Side-chain fit between a nanobody and a MaoC-like protein

A surface that mixes apolar side chains with hydroxyls, amides and exposed backbone poses a twofold chemical problem: a binder has to cover the greasy parts while compensating the polar groups for the water they lose. The site considered here, on a MaoC-like domain-containing protein from Pseudomonadales, spread such a mixture across helices, loops and a short strand. All structures and effects on binding were computed, and none was measured.

Target sequence: MSLVPITDPNLRESLLGSCYTACKLMDDESVRGFAEISGDTNPIHLDDDYASESRYKKRIAHGLLSASLFSGIFGTQFPGAGCVYAEQSLVFKRPVYIGDEVVATAELVSIDDSGQSLEFDTRCEVKGRRVLEGRAKVFIPKQR

Starting nanobody: EVQLVESGGGLVQAGGSLRLSCVASGITLGNGANAWYRQPPGNERDWVATIAGTTAKYADSVKGRFTVSRDNAKNTLYLQMNSLEPEDTATYYCWDFNGDIWGQGTLVTVSS

This is the structural model for those sequences.
């Protein structure tokens, strides 16, 4: 509603490379909550005994829970209310364990000439190590 | 209602400094994108500086002399202007990405 396309070329250029971050502690409550909301009750996330016998040796958070932080960035920081979260690619690099703090970063890498289509490099890290990465496309619709 | 109110302008001799403030109400600046523009007398508005997320960028004409910053606790955007030149004379406007409303601006006059 309040968003407008970024039509000033100087402003567009000045926004490239800007980074927006969010952090979340992946505690037991958050992982169990995401399992309930998503329906992903895989015991690798929920059952200590099962996880101890796995390749991970401990319970892991859902990869998509970490990725969900990008939605919070786009919806509340930049571009903010009114944007359309259109595309998201994801490559999962490393597990996130219960108790890890995830830092999500969205970096603006392109804006088209109309100022409506924004592309972000998106990544999550734990203690500086990349746990997932990808690209997002976010759209600023013209006001009617 | 969204409001951006600029202040801190005035008359200053070349080589001097001023700090402009822009207080936002009705919208939270946060870690979003904000910019300063200026309009020299009889000319178009020109982009001056952007602060977006963790990044600040500047027009070539002010690079090294001006610094943009944000105080989220006060919901205020700042422009520190050092080594002012007569060519910096303009009405200065702040801009918020979500605000398409320009305030009345604050006039900076740099005398030689």
């Amino acid at each position: 509603m309040s968003l407008v396309p970024i039509t000033d070329p100087n402003l567009r250029e000045s926004l490239l490379g800007s980074c927006y971050t969010a952090c979340k502690l992946m505690d037991d409550e958050s992982v169990r909550g995401f399992a309930e909301i998503s329906g992903d009750t895989n015991p690798i996330h929920l059952d200590d005994d099962y996880a101890s016998e796995s390749r991970y040796k401990k319970r892991i958070a859902h990869g998509l829970l970490s990725a969900s932080l990008f939605s919070g960035i786009f919806g509340t920081q930049f571009p903010g209310a009114g944007c359309v979260y259109a595309e998201q690619s994801l490559v999962f690099k490393r597990p996130v364990y219960i108790g890890d703090e995830v830092v999500a970063t969205a970096e603006l890498v392109s804006i088209d000439d109309s100022g409506q289509s924004l592309e972000f490099d998106t990544r999550c890290e734990v203690k500086g190590r990349r746990v997932l990465e990808g690209r997002a496309k976010v759209f600023i619709p013209k006001q009617r | 209602e969204v409001q951006l109110v600029e202040s801190g302008g005035g008359l200053v001799q070349a080589g001097g400094s001023l700090r402009l403030s822009c207080v936002a109400s009705g919208i939270t600046l946060g870690n979003g994108a904000n910019a300063w523009y200026r309009q020299p007398p009889g000319n178009e508005r020109d982009w001056v500086a952007t602060i977006a997320g963790t990044t600040a960028k500047y027009a070539d004409s002010v690079k090294g002399r001006f610094t943009v910053s944000r105080d989220n606790a006060k919901n205020t955007l700042y422009l520190q202007m050092n080594s002012l030149e007569p060519e910096d004379t303009a009405t200065y406007y702040c801009w918020d990405f979500n605000g398409d409303i320009w305030g009345q601006g604050t006039l900076v006059t740099v005398s030689s």

Residues were numbered sequentially along each chain, not by an antibody scheme. Each step edited the best design so far, called the reference, and edits were carried forward only where stated.

The first step combined p.Ala33Asn and p.Ala35Phe in the binder's CDR1, where Ala33 rested against target Phe78 and Ala35 grazed target Leu11. The pair greatly weakened the predicted interaction. No reliable binding pose emerged, so contacts could not explain the loss, although either larger side chain may have lacked room.

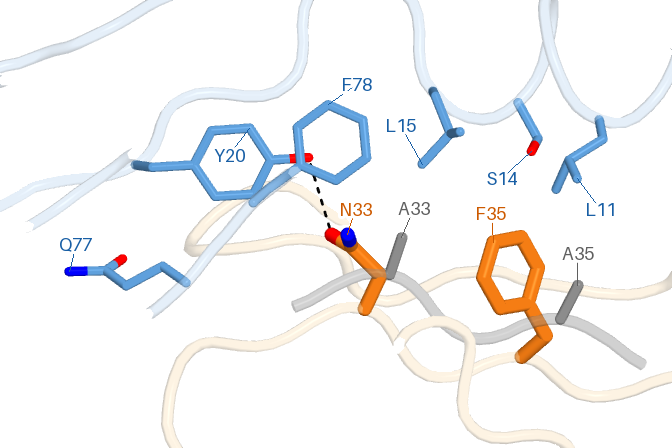
The p.Ala33Asn and p.Ala35Phe edits near target Leu11 and Phe78, with old side chains gray, new ones orange and target residues blue. Dashes in these pictures mark polar contacts in a single prediction; only those that persist from model to model count as bonds in the text.

The second step made p.Phe97Val and p.Asn98Ser in CDR3. Phe97 had touched target Leu3, Ile6, Phe78, Pro79 and Ile140, and Asn98 had touched Leu3. With both edits made, modelled recognition improved, and this variant became the reference. Val97 kept target Leu3 and Phe78, while Ser98 only brushed Ser2, Leu3 and Val4. Binder Ile101 reached target Met1, and binder Thr54 lost a backbone hydrogen bond with target Cys19. Smaller residues perhaps accommodated the target's N-terminus better, but neither edit could be credited alone.

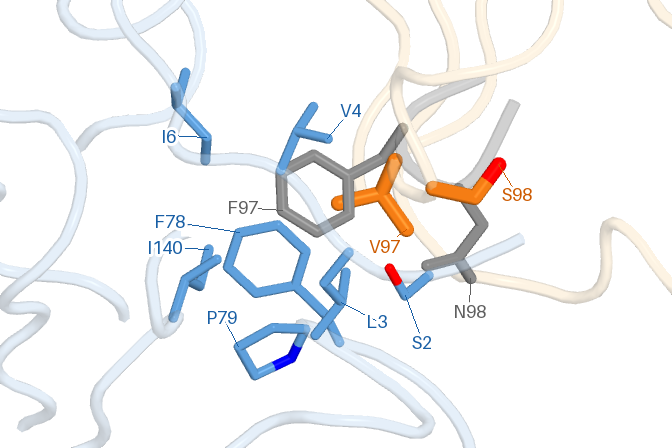
The p.Phe97Val and p.Asn98Ser edits beside target Leu3, Phe78 and Pro79.

Next, p.Ala35Val and p.Trp95Ile changed two neighbours of target Leu11, which Ala35 grazed and Trp95 pressed against. Versus the reference, this variant was predicted to be the weaker binder. Val35 now met Leu11, but Ile95 made no lasting contact, and binder Tyr37, Trp47 and Val97 each lost some packing, despite gains in CDR1 and CDR2. Valine apparently could not make up for the broad indole ring.

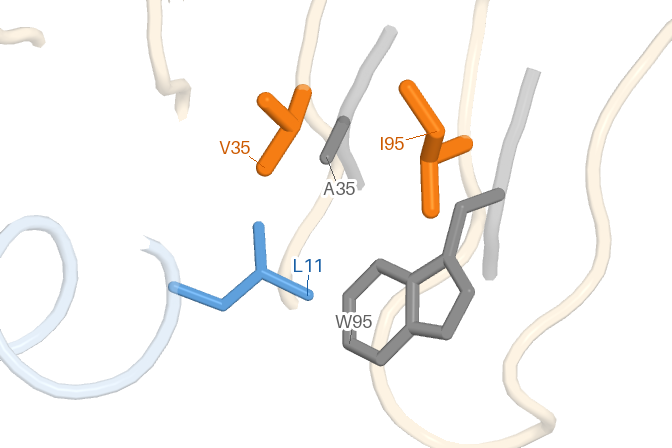
The p.Ala35Val and p.Trp95Ile edits around target Leu11.

In CDR2, p.Thr50Leu replaced a threonine that both lay against target Ser14 and hydrogen-bonded to it. When the edit was applied, modelled binding weakened sharply. Leu50 touched target Ser14 and Leu15 but offered no hydrogen bond, and binder Tyr37 and Trp47 lost their packing against target Asp8 and Asn10, respectively. A small hydroxyl-bearing residue probably suited the serine better than a bulkier hydrocarbon.

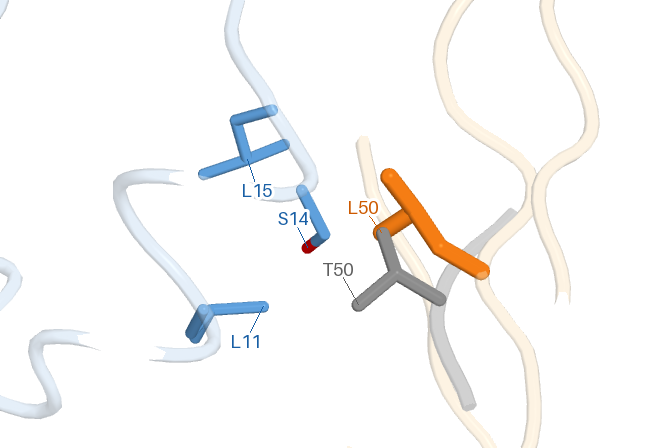
The p.Thr50Leu edit with target Leu11, Ser14 and Leu15.

The fifth step, p.Gly99Val, added a side chain where CDR3 had only skimmed target Val4. Predicted affinity held about level, and the reference was retained. Val99 lay against target Met1, a contact that may have been worth little because chain ends are often mobile.

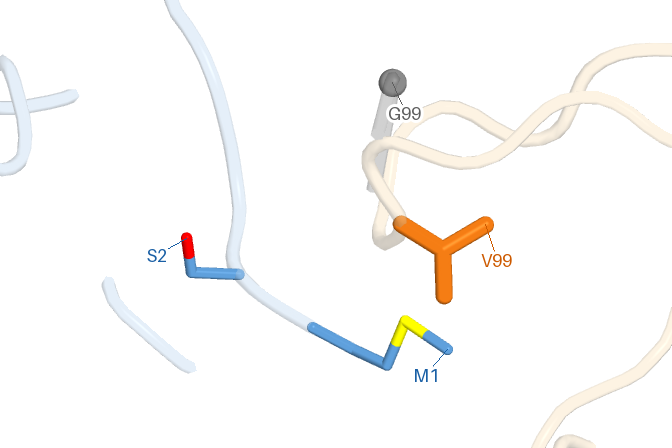
The p.Gly99Val edit near target Met1 and Ser2, with the old binder laid onto the new pose.

The edit p.Val97Trp put an aromatic ring where valine had contacted target Leu3 and Phe78. Its computed effect on binding was negative. Trp97 kept both partners and added Pro79, and binder Lys57 gained a hydrogen bond to the backbone of target Glu13, so the contacts did not explain the decline. Together with the earlier replacement of phenylalanine, this suggested that a compact side chain fitted better.

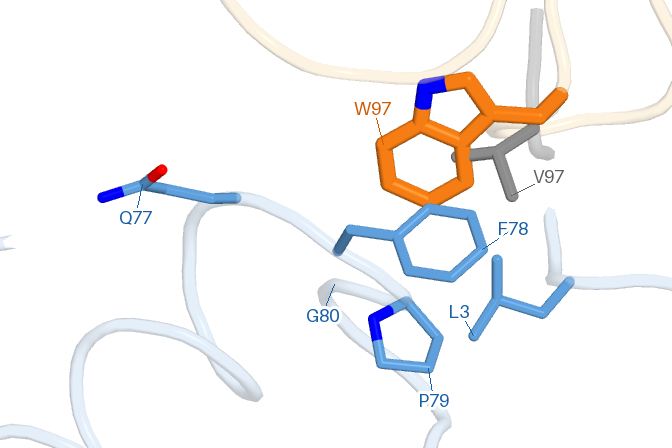
The p.Val97Trp edit among target Leu3, Phe78 and Pro79.

The seventh step paired p.Gly53Leu with p.Gly99Val. Gly53 in CDR2 had lightly touched target Cys19 and Tyr20, as Gly99 had Val4. Together the edits weakened the predicted interaction. Leu53 leaned on target Tyr20, as did binder Ala52, while Val99 merely brushed target Ser2. Since the valine had been neutral alone, leucine was the likelier cause, perhaps because it fitted poorly beside the target strand.

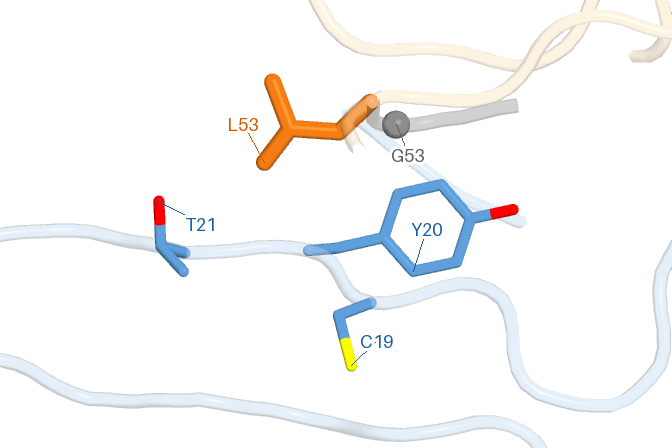
The p.Gly53Leu edit beside target Cys19, Tyr20 and Thr21.

Then p.Ala33Leu and p.Gly53Ile enlarged the alanine on target Phe78 and the glycine near target Cys19 and Tyr20. Once they were made, modelled recognition deteriorated severely, and the nanobody could not be placed with confidence. Both variants that enlarged binder Ala33 had now ended this way, which suggested a tight space, though each carried a second edit.

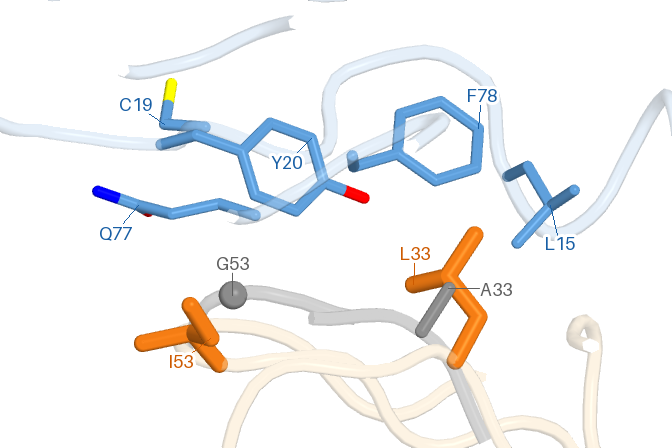
The p.Ala33Leu and p.Gly53Ile edits with target Cys19, Tyr20 and Phe78.

The ninth step, p.Gly53Pro, changed only that glycine at the fringe of target Cys19 and Tyr20. Against the reference, the variant was predicted to be the stronger binder, and it took over that role. Pro53 sat against target Tyr20 and binder Asn31 met target Gln77, while binder Lys57 lost its hydrogen bond to the backbone of target Leu16. Leucine had also reached Tyr20, so the advantage plausibly came from proline's compact ring and its restraint of the loop.

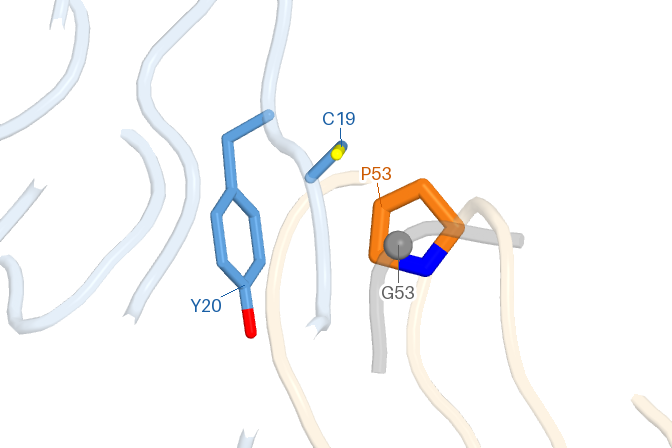
The p.Gly53Pro edit next to target Cys19 and Tyr20.

The edits p.Gly32Phe and p.Asp100Gln followed. Gly32 had grazed target Tyr20 and Gln77, and Asp100 had rested on target Val4. When both were applied, computed binding weakened greatly. Yet Phe32 contacted target Gln77, and Gln100 contacted target Leu3 and Val4 and hydrogen-bonded to the Val4 backbone. These gains left the result unexplained; crowding in CDR1 and loss of the negative charge were both possible causes.

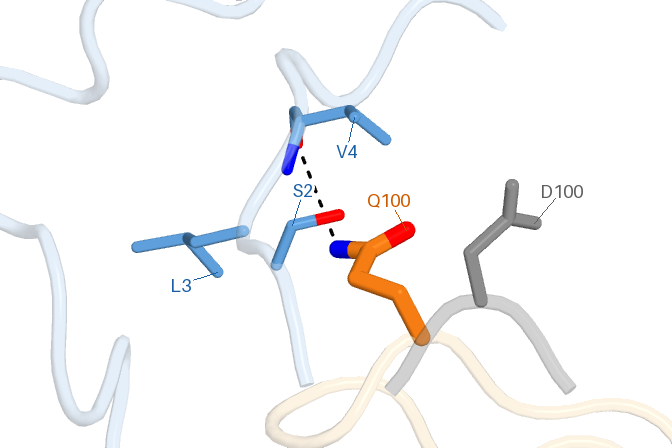
The p.Asp100Gln edit near target Leu3 and Val4, with the old binder laid onto the new pose.

In the eleventh step, p.Ala52Tyr replaced an alanine lying against target Tyr20. As a result, predicted affinity fell steeply. Tyr52 spread over target Gly17, Ser18 and Tyr20, but so large a ring may have disturbed the seating of CDR2 along the strand.

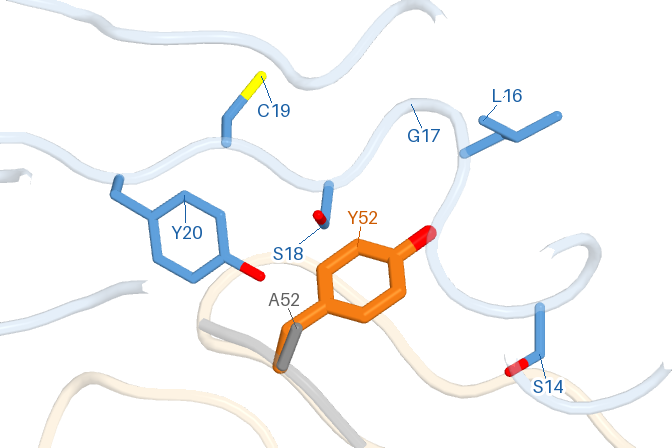
The p.Ala52Tyr edit along target Gly17, Ser18 and Tyr20.

The next step joined p.Pro53Leu to p.Thr54Asp. Pro53 had contacted target Tyr20, while Thr54, in this reference, touched target Cys19 and hydrogen-bonded to its backbone. The modelled effect on binding was strongly negative. Leu53 only skimmed those two residues, and Asp54 found no steady partner. The loop seemed to have lost its hold on the strand, through either edit or both.

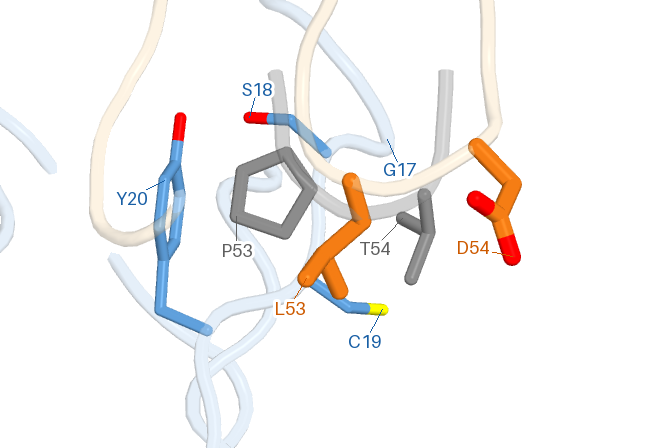
The p.Pro53Leu and p.Thr54Asp edits opposite target Ser18, Cys19 and Tyr20.

With p.Lys57Ala and p.Ser98Tyr, a lysine resting on target Ser14 was shortened and a serine brushing target Met1, Ser2 and Leu3 was enlarged. The pair left the predicted interaction about the same and was not kept. Ala57 still touched Ser14. Tyr98 contacted target Ser2, Leu3, Gly80 and Ala81, with a hydrogen bond to the Ala81 backbone, while binder Val97 traded its contact with target Phe78 for a backbone hydrogen bond to Val4. Gains and losses may have cancelled.

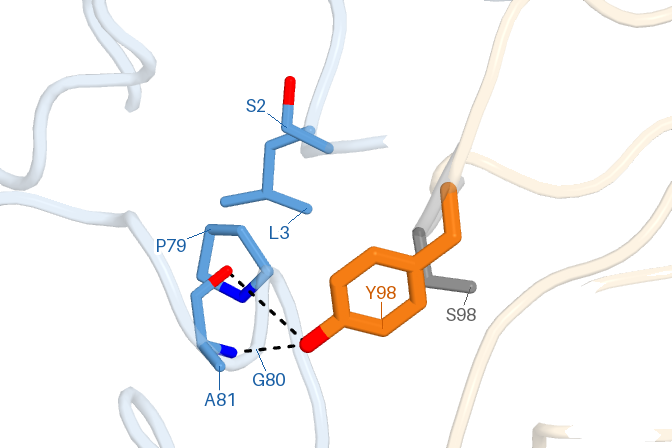
The p.Ser98Tyr edit among target Ser2, Leu3, Gly80 and Ala81.

The fourteenth step made p.Gly32Ser and p.Ala52Thr, where the glycine had grazed target Tyr20 and Gln77 and the alanine had lain against Tyr20. With these edits, modelled recognition improved, and both entered the reference. Ser32 hydrogen-bonded to the backbone of target Gln77, and Thr52 settled against target Ser18. Small polar residues probably fitted where aromatic rings had not, although their contributions were not separated.

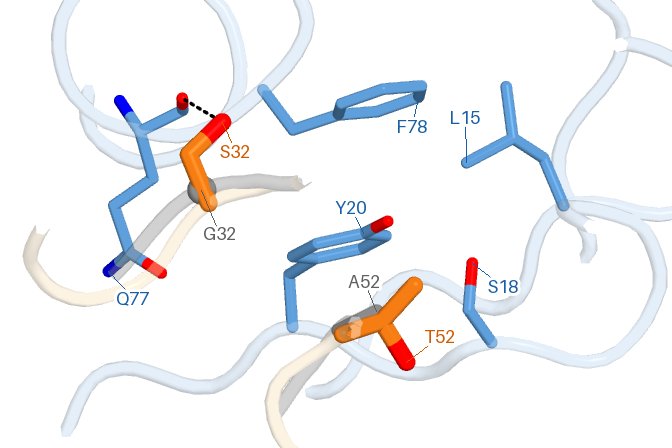
The p.Gly32Ser and p.Ala52Thr edits with target Ser18, Tyr20 and Gln77.

Next, p.Pro53Leu alone replaced the proline on target Tyr20. Versus the reference, this variant was predicted to be much the weaker binder. Leu53 made only glancing contact with target Cys19 and Thr21, and binder Asn31 came away from target Gln77. This isolated the value of proline, which likely shaped the loop as well as meeting the tyrosine.

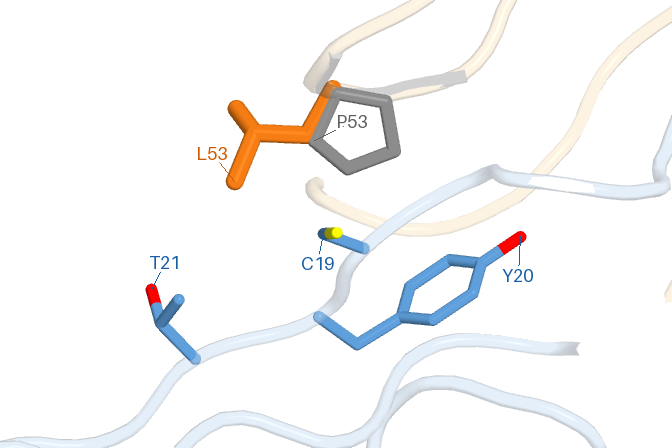
The p.Pro53Leu edit beside target Cys19, Tyr20 and Thr21.

The sixteenth step combined p.Ser32Met and p.Pro53Ala, at residues that had hydrogen-bonded to the backbone of target Gln77 and rested on target Tyr20, respectively. When they were applied, computed binding weakened markedly. Met32 only brushed target Thr76 and Gln77, and Ala53 scarcely reached target Cys19. Loss of the hydroxyl and loss of the ring could each have contributed.

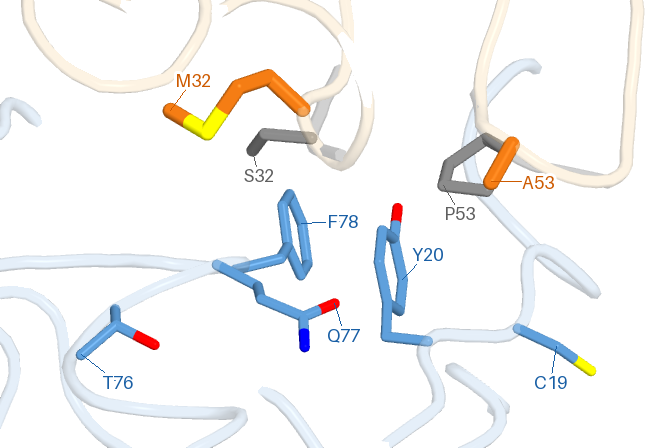
The p.Ser32Met and p.Pro53Ala edits near target Cys19, Tyr20, Thr76 and Gln77.

The best design was therefore that of the fourteenth step, carrying p.Gly32Ser, p.Ala52Thr, p.Gly53Pro, p.Phe97Val and p.Asn98Ser. It was predicted to bind far better than the starting nanobody, and its interface was modelled with confidence.

Final nanobody: EVQLVESGGGLVQAGGSLRLSCVASGITLGNSANAWYRQPPGNERDWVATITPTTAKYADSVKGRFTVSRDNAKNTLYLQMNSLEPEDTATYYCWDVSGDIWGQGTLVTVSS

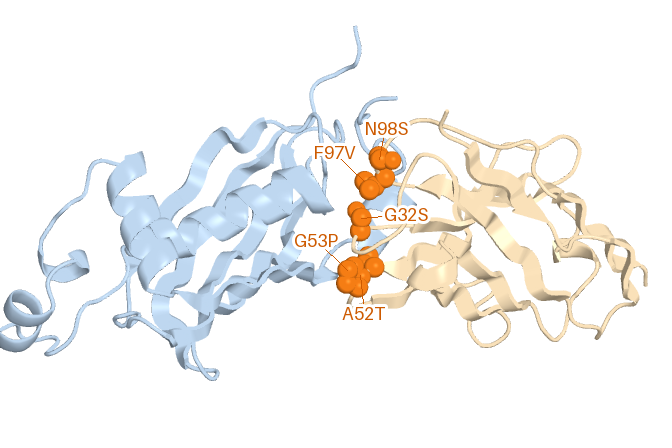
The whole final complex, with the target pale blue, the binder pale orange and the side chains that differ from the start as orange spheres.

Overall, the predictions favored compact binder residues facing the target's strand and its Gln77 and Phe78. Binder Ser32 supplied a hydrogen bond to the Gln77 backbone, Ala33 and Val97 offered small apolar surfaces to Phe78, and Thr52, Pro53 and Thr54 met Ser18, Tyr20 and Cys19, respectively. Around the target's first helix, the favored design kept the hydroxyl of binder Thr50 on Ser14 and the aromatic binder residues Tyr37 on Asp8 and Trp47 and Trp95 on Leu11, though Tyr37 and Trp47 were never edited. Binder Val2, Ile27 and Ile101 gathered around target Met1, and binder Asp100 lay on target Val4.

Single edits gave the clearest support for a small hydrogen-bonding residue at binder position 50, proline at 53 and limited bulk at 52 and 97, whereas positions 57, 98 and 99 appeared more tolerant. Paired edits argued less directly against bulk at 32, 33 and 35 and against replacing Thr54, Trp95 or Asp100. Above all, the predictions disfavored adding large side chains simply to touch more of this target, and favored small ones that brought a well-placed hydroxyl or a restrained backbone.